Designing a minibinder against a bacterial surface antigen (D15) domain

The target was a bacterial surface antigen (D15) domain-containing protein from a Verrucomicrobiota bacterium.

Target sequence: MRESPYVNPRGFLVGNTLDVASSALGSDIEFIRGTMRVGYYLPFGPKPLTPGVVEDQPTGTPLQHWFQQSSVAFGARAGIIHSLTDSGSDEATAIPIDERFFNGGATTVRSFAERDLGPHDNHGHPVGGEFFTVFNVEYTFPIFGELQGAVFTDAGNLLPTSEDIGLNDMRYAIGAGLRYKLPVGPIRLDYGVNPDPHEFEDFGAFHFSFGFAF

Starting binder: SEIYIIIIKDEDGNISTIKILIIDDDGLFIPNTFEITLDEDGSSVRIRLTNNIIYYEDPSEKKKKIIEDFLN

Predicted starting complex, target first:
């Protein structure tokens, strides 16, 4: 996820994380965990230091002005955890819950409450997974002053085991929201609709948060 | 390249975490972080590598934020 400075981001980001966890007293490695994210951020307006272009007055539709203050953002993330412990103990290969991936929420798939996308136990609590994907597209446009509107679509999954990776069980969000720009980053209010709710899934979710969605 | 190193000790004075931030700022802003963490009794080791390639028109505020977050 991009940091939340006050800026109109323009460019791209590629990020990777690799975690290796092992017992310190031995050579046993208990798990390997990797993530990747890419982001592409395209504001439609001119760069701040545009050369002195003589403006043939944009005769100058409000639509052209509106587009110049708008932007589109694309995001993709994926992650995998693989246990390296192959003991005879039933519990020895389990990934600790605090190391597992979770999905759903304000910065992932916005039709779901935070962490509510993916496997649940018999009591309805999220248990996490070993493989995930997230994809985001968001279009942001001006309303007035520092207030912006946004429309977005999100997609993602969370699979319980890294033995079966892929785009299975994809969940979706289509939604809209408001952004209020502050010097330290935006405040966001989003509502995401689940266009294909599975059994016991909510129709949608509200999110109130600080910073960019992705 | 800029290199930042933090060594964190537990209450007994033993090293619990080493964090290294390496920033290449040669056309592309490339902050890399390496972190080693030990459990309280030294029974487990965790190694984290984070690599980023960032292209912004003006990365100076982003760079400040990354350094501030690393130092906290």

All structures and binding effects here are model predictions, and experiments might show something different.

Design 1. R46P replaced an arginine in binder strand 4. It had no assignable contacts, because the starting binder lacked a reliable position on the target. The mutation was predicted to impair binding, and the start remained the parent, the best design so far. The proline variant could not be placed either. Proline lacks a backbone NH and may have disturbed the strand.

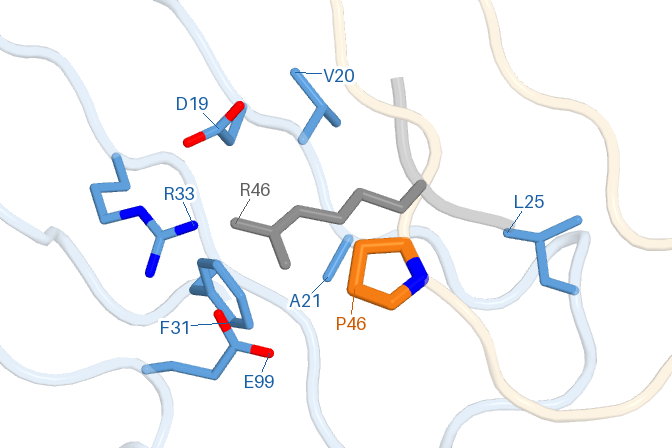
R46P near target D19, R33 and E99, with the old side chain gray, the new one orange and target residues blue. Throughout, dashed lines are the polar contacts of just the one model drawn; only those that persist from model to model count as bonds in the text.

Design 2. I53T put a smaller, polar side chain in place of a strand 4 isoleucine whose partners were also unknown. Predicted binding was impaired, and the parent stayed. The binding mode remained uncertain, so no contact could explain the loss.

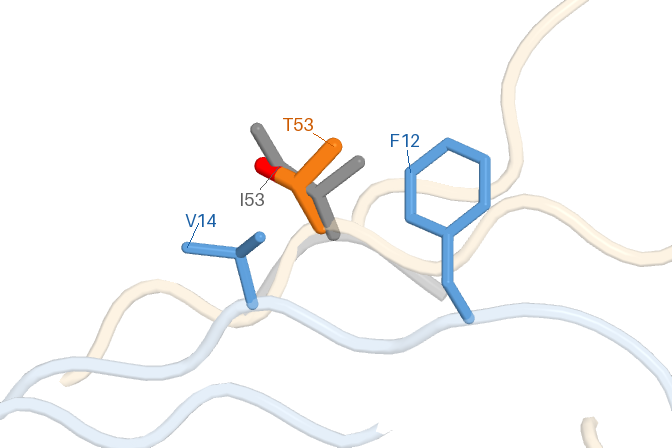
I53T beside target F12 and V14.

Design 3. S43L exchanged a binder loop serine, again without dependable contacts, for hydrophobic leucine. This too was predicted to impair binding and was dropped. With the complex still poorly defined, the cause was unclear.

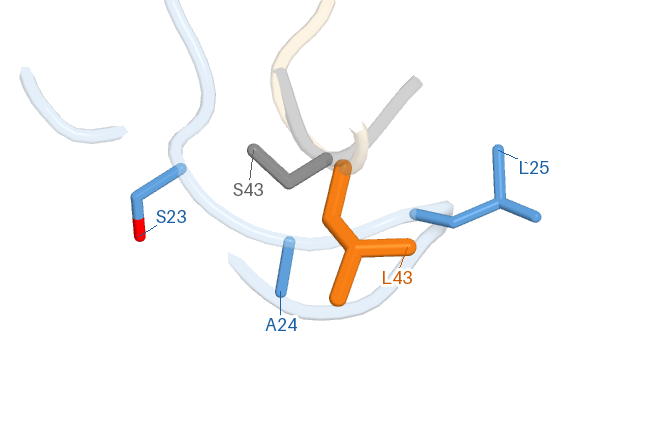
S43L with target S23, A24 and L25.

Design 4. Y56S removed the ring of a strand 4 tyrosine that had no established partner. The change was predicted to improve binding, and this design became the parent. The binder now took a defined position, with S56 lightly touching target R10. So faint a contact suggested that shedding bulk mattered more than anything serine added.

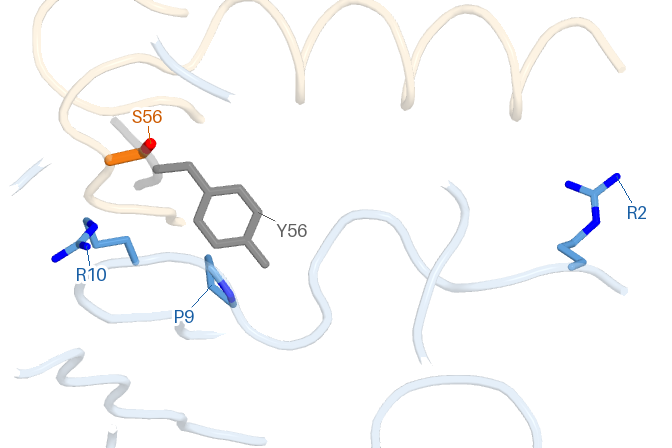
Y56S near target R2, P9 and R10.

Design 5. P31K+K62I changed a strand 3 proline with no consistent target contact and a helix 1 lysine that grazed target P9. Together they improved predicted binding, and both were carried forward. Each new residue brushed target Y6. Binder E57 left target K47 and formed a backbone hydrogen bond with target R10, while binder K65 settled against target Y6. The binder probably sat better along this target loop, but neither mutation could be credited alone.

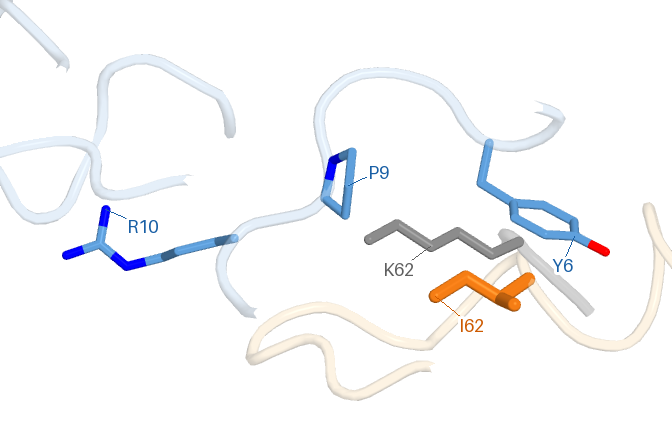
K62I with target Y6, P9 and R10.

Design 6. N52W placed tryptophan in strand 4, where asparagine had skimmed target L13, V14 and G15. It was predicted to impair binding severely and was discarded. W52 pressed against the same residues, but binder I54 lost target L13, binder I66 lost target Y6, and the backbone bond from binder E57 to target R10 disappeared. The large ring seemingly made room for itself by displacing the neighboring interface.

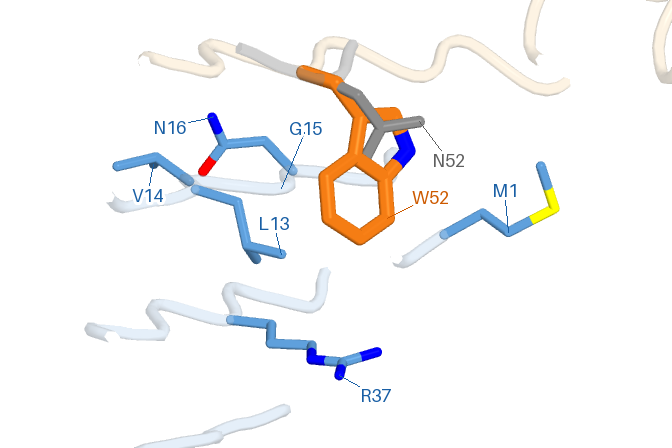
N52W beside target L13, V14 and G15.

Design 7. D69I replaced a helix 1 aspartate in marginal contact with target R2. Binding was predicted to suffer, so aspartate stayed. I69 found no regular partner, binder K65 and I66 came away from target Y6, and binder S44 left target S23. The negative charge near arginine may have helped position the helix.

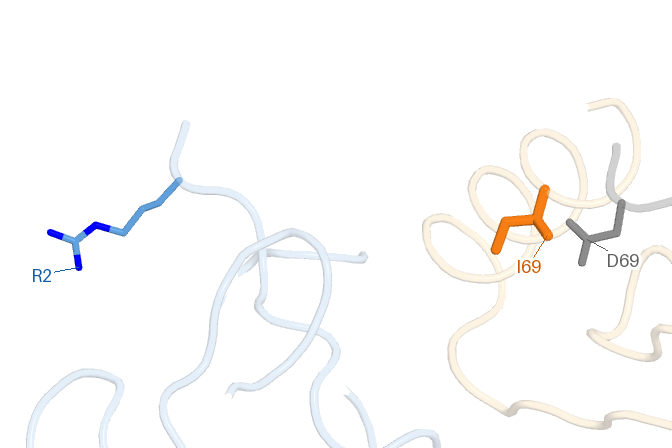
D69I and target R2.

Design 8. L49F enlarged a strand 4 leucine that both lay against target L18 and shared a backbone hydrogen bond with it. Predicted binding was essentially unchanged, and the parent was retained. F49 kept the bond but lost the packing, suggesting that backbone pairing mattered more here than side-chain fit.

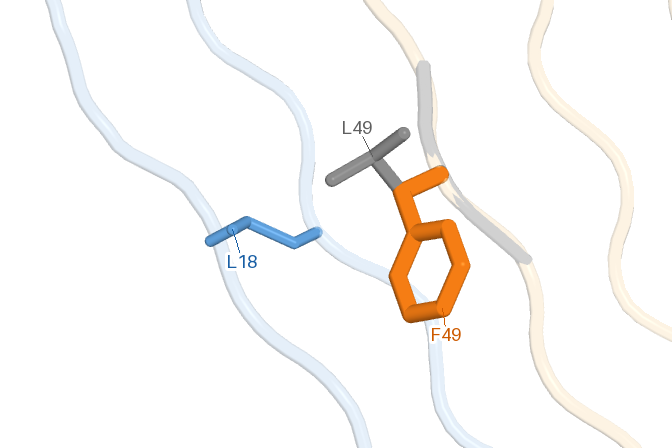
L49F next to target L18.

Design 9. N51K+K65R altered strand 4 and helix 1. Binder N51 had a backbone pairing and a further hydrogen bond with target N16, and binder K65 rested on target Y6. The pair made little difference to predicted binding and was not kept. K51 held only the backbone bond, while R65 reached target P5 as well as Y6. A loss and a gain may have cancelled, or both may have been unimportant.

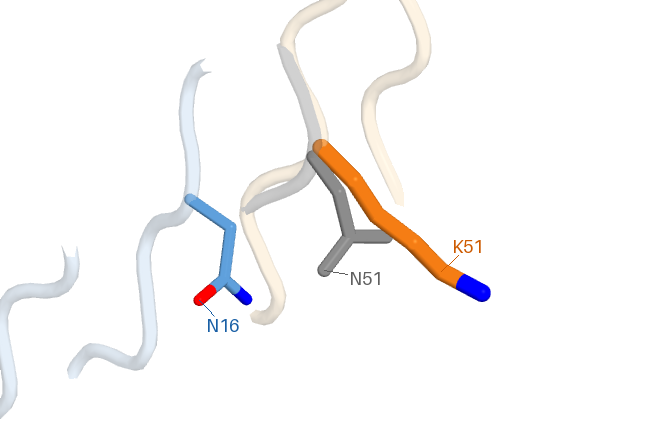
N51K next to target N16.

Design 10. E57Y replaced a binder loop glutamate that met target R10 through a backbone hydrogen bond, packing and a salt bridge. The mutation was predicted to improve binding and entered the parent. Y57 gave up the salt bridge, kept the other contacts and extended onto target G11. Binder I54 and I62 gained packing with target P9, although binder I66 lost target Y6. A broader fit against the loop apparently outweighed the charge pair, which is often worth little when exposed to water.

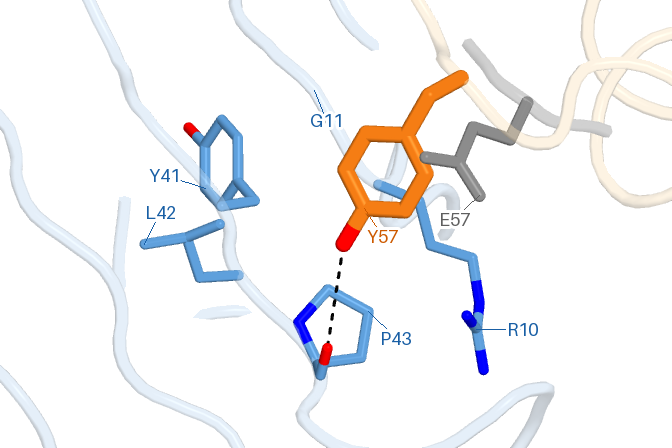
E57Y with target R10, G11, Y41 and L42.

Design 11. E61Y made the same exchange in helix 1, at a glutamate that only just reached target R10. Predicted binding stayed about level, and glutamate remained. Y61 lay against target R10 and hydrogen-bonded to it, but binder Y55 lost its packing with target F12, possibly offsetting the gain.

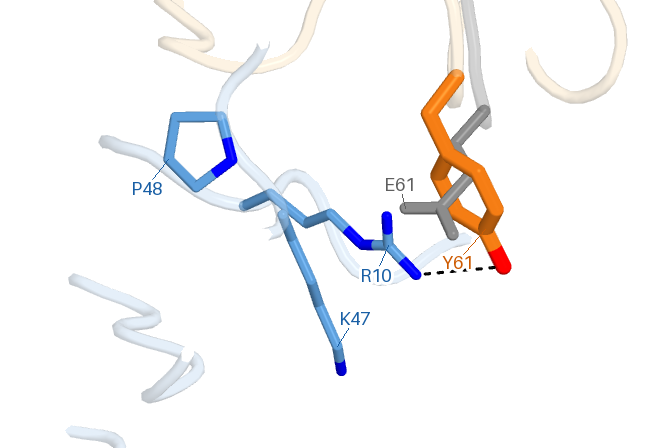
E61Y near target R10, K47 and P48.

Design 12. L21G+R48F changed a strand 2 leucine with no lasting target contact and a strand 4 arginine that lay across target T17 and D19. That arginine formed a salt bridge with D19, though it sat near the like-charged target R33. A large impairment of binding was predicted, and both mutations were rejected. F48 kept the packing without the salt bridge, while binder S43 and R46 gained contact with target L25 and A21, respectively. Losing the charge pair may have hurt, or flexible glycine may have weakened the binder's sheet; the design could not separate these explanations.

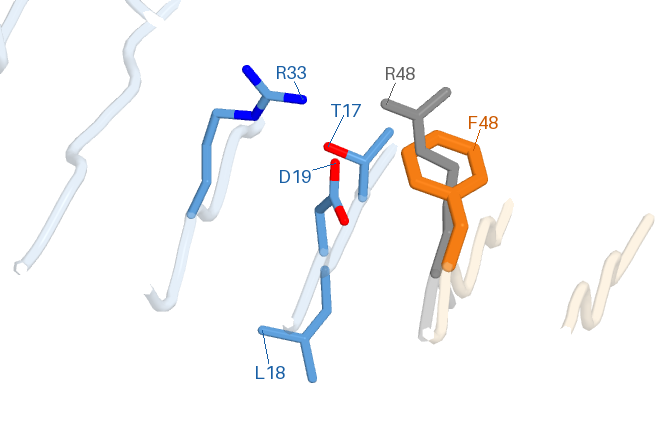
R48F with target T17, D19 and R33.

Design 13. N52D introduced a negative charge with almost no change in size, where the parent's asparagine now grazed target E3, V14 and G15. The predicted effect on binding was negligible, so the parent stood. D52 made similarly faint contacts with target V14, G15 and N16. Charge alone seemed to offer little here.

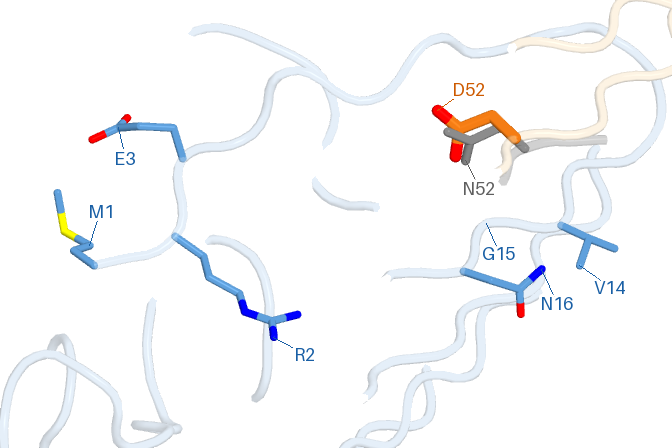
N52D near target E3, V14, G15 and N16.

Design 14. N52E replaced the same loosely engaged asparagine with a longer acidic side chain. Binding was predicted to improve, making this the new parent. E52 nestled against target L13, although packing was lost between binder Y55 and target F12 and between binder Y57 and target R10. Glutamate's extra methylene plausibly gave it the reach that aspartate lacked, without the disruptive bulk of tryptophan.

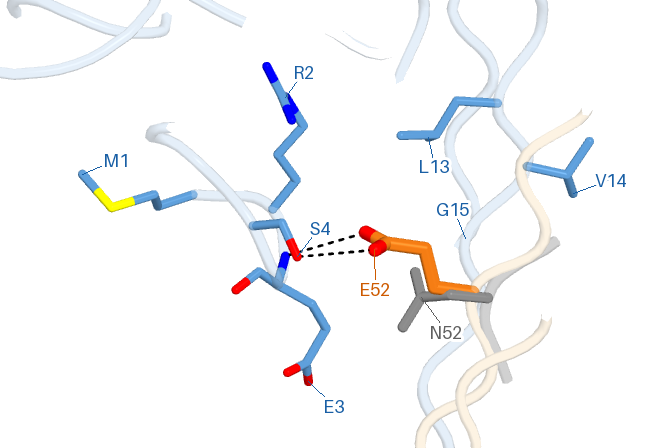
N52E beside target L13, V14 and G15.

Design 15. T33I changed a strand 3 threonine that had no persistent contact with the target. It left predicted binding much the same and was not adopted. I33 met target E3 and binder K31 hydrogen-bonded to target S4, but binder L49 lost its packing with target L18. Contacts appeared to be traded with no net benefit.

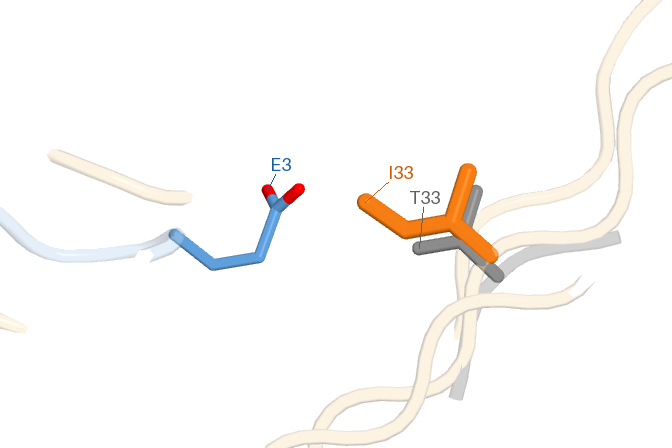
T33I and target E3.

The best binder overall was design 14, carrying P31K+N52E+Y56S+E57Y+K62I. Together these mutations were predicted to improve binding greatly over the start, and the modelled interface was well defined.

Final binder: SEIYIIIIKDEDGNISTIKILIIDDDGLFIKNTFEITLDEDGSSVRIRLTNEIIYSYDPSEIKKKIIEDFLN

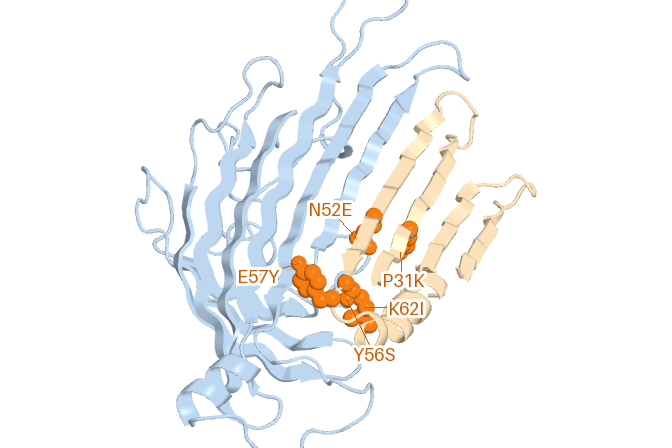
The whole final complex, with the target pale blue, the binder pale orange and side chains that differ from the start as orange spheres.

For this target, the predictions favored a binder that pairs strand to strand. Binder S43, V45, I47, L49, N51, I53, Y55 and Y57 made backbone hydrogen bonds with target A24, S22, V20, L18, N16, V14, F12 and R10, respectively. Toward one end, binder R46 and R48 formed salt bridges with target D19, and R46 also with target E99. Positive side chains looked suitable there, although no design isolated the value of their charge.

Toward the other end, the predictions favored a small residue at binder position 56, tyrosine at 57 against target G11 and Y40, and a slender glutamate at 52 reaching target L13. Hydrophobic binder I54 and I62 covered target P9, while acidic binder D58 and E61 met target R10. The changes to avoid were proline at 46, threonine at 53 and leucine at 43, all tried only before the binder had a defined position, along with isoleucine at 69 and, most strongly, bulky tryptophan at 52 and the combination L21G+R48F.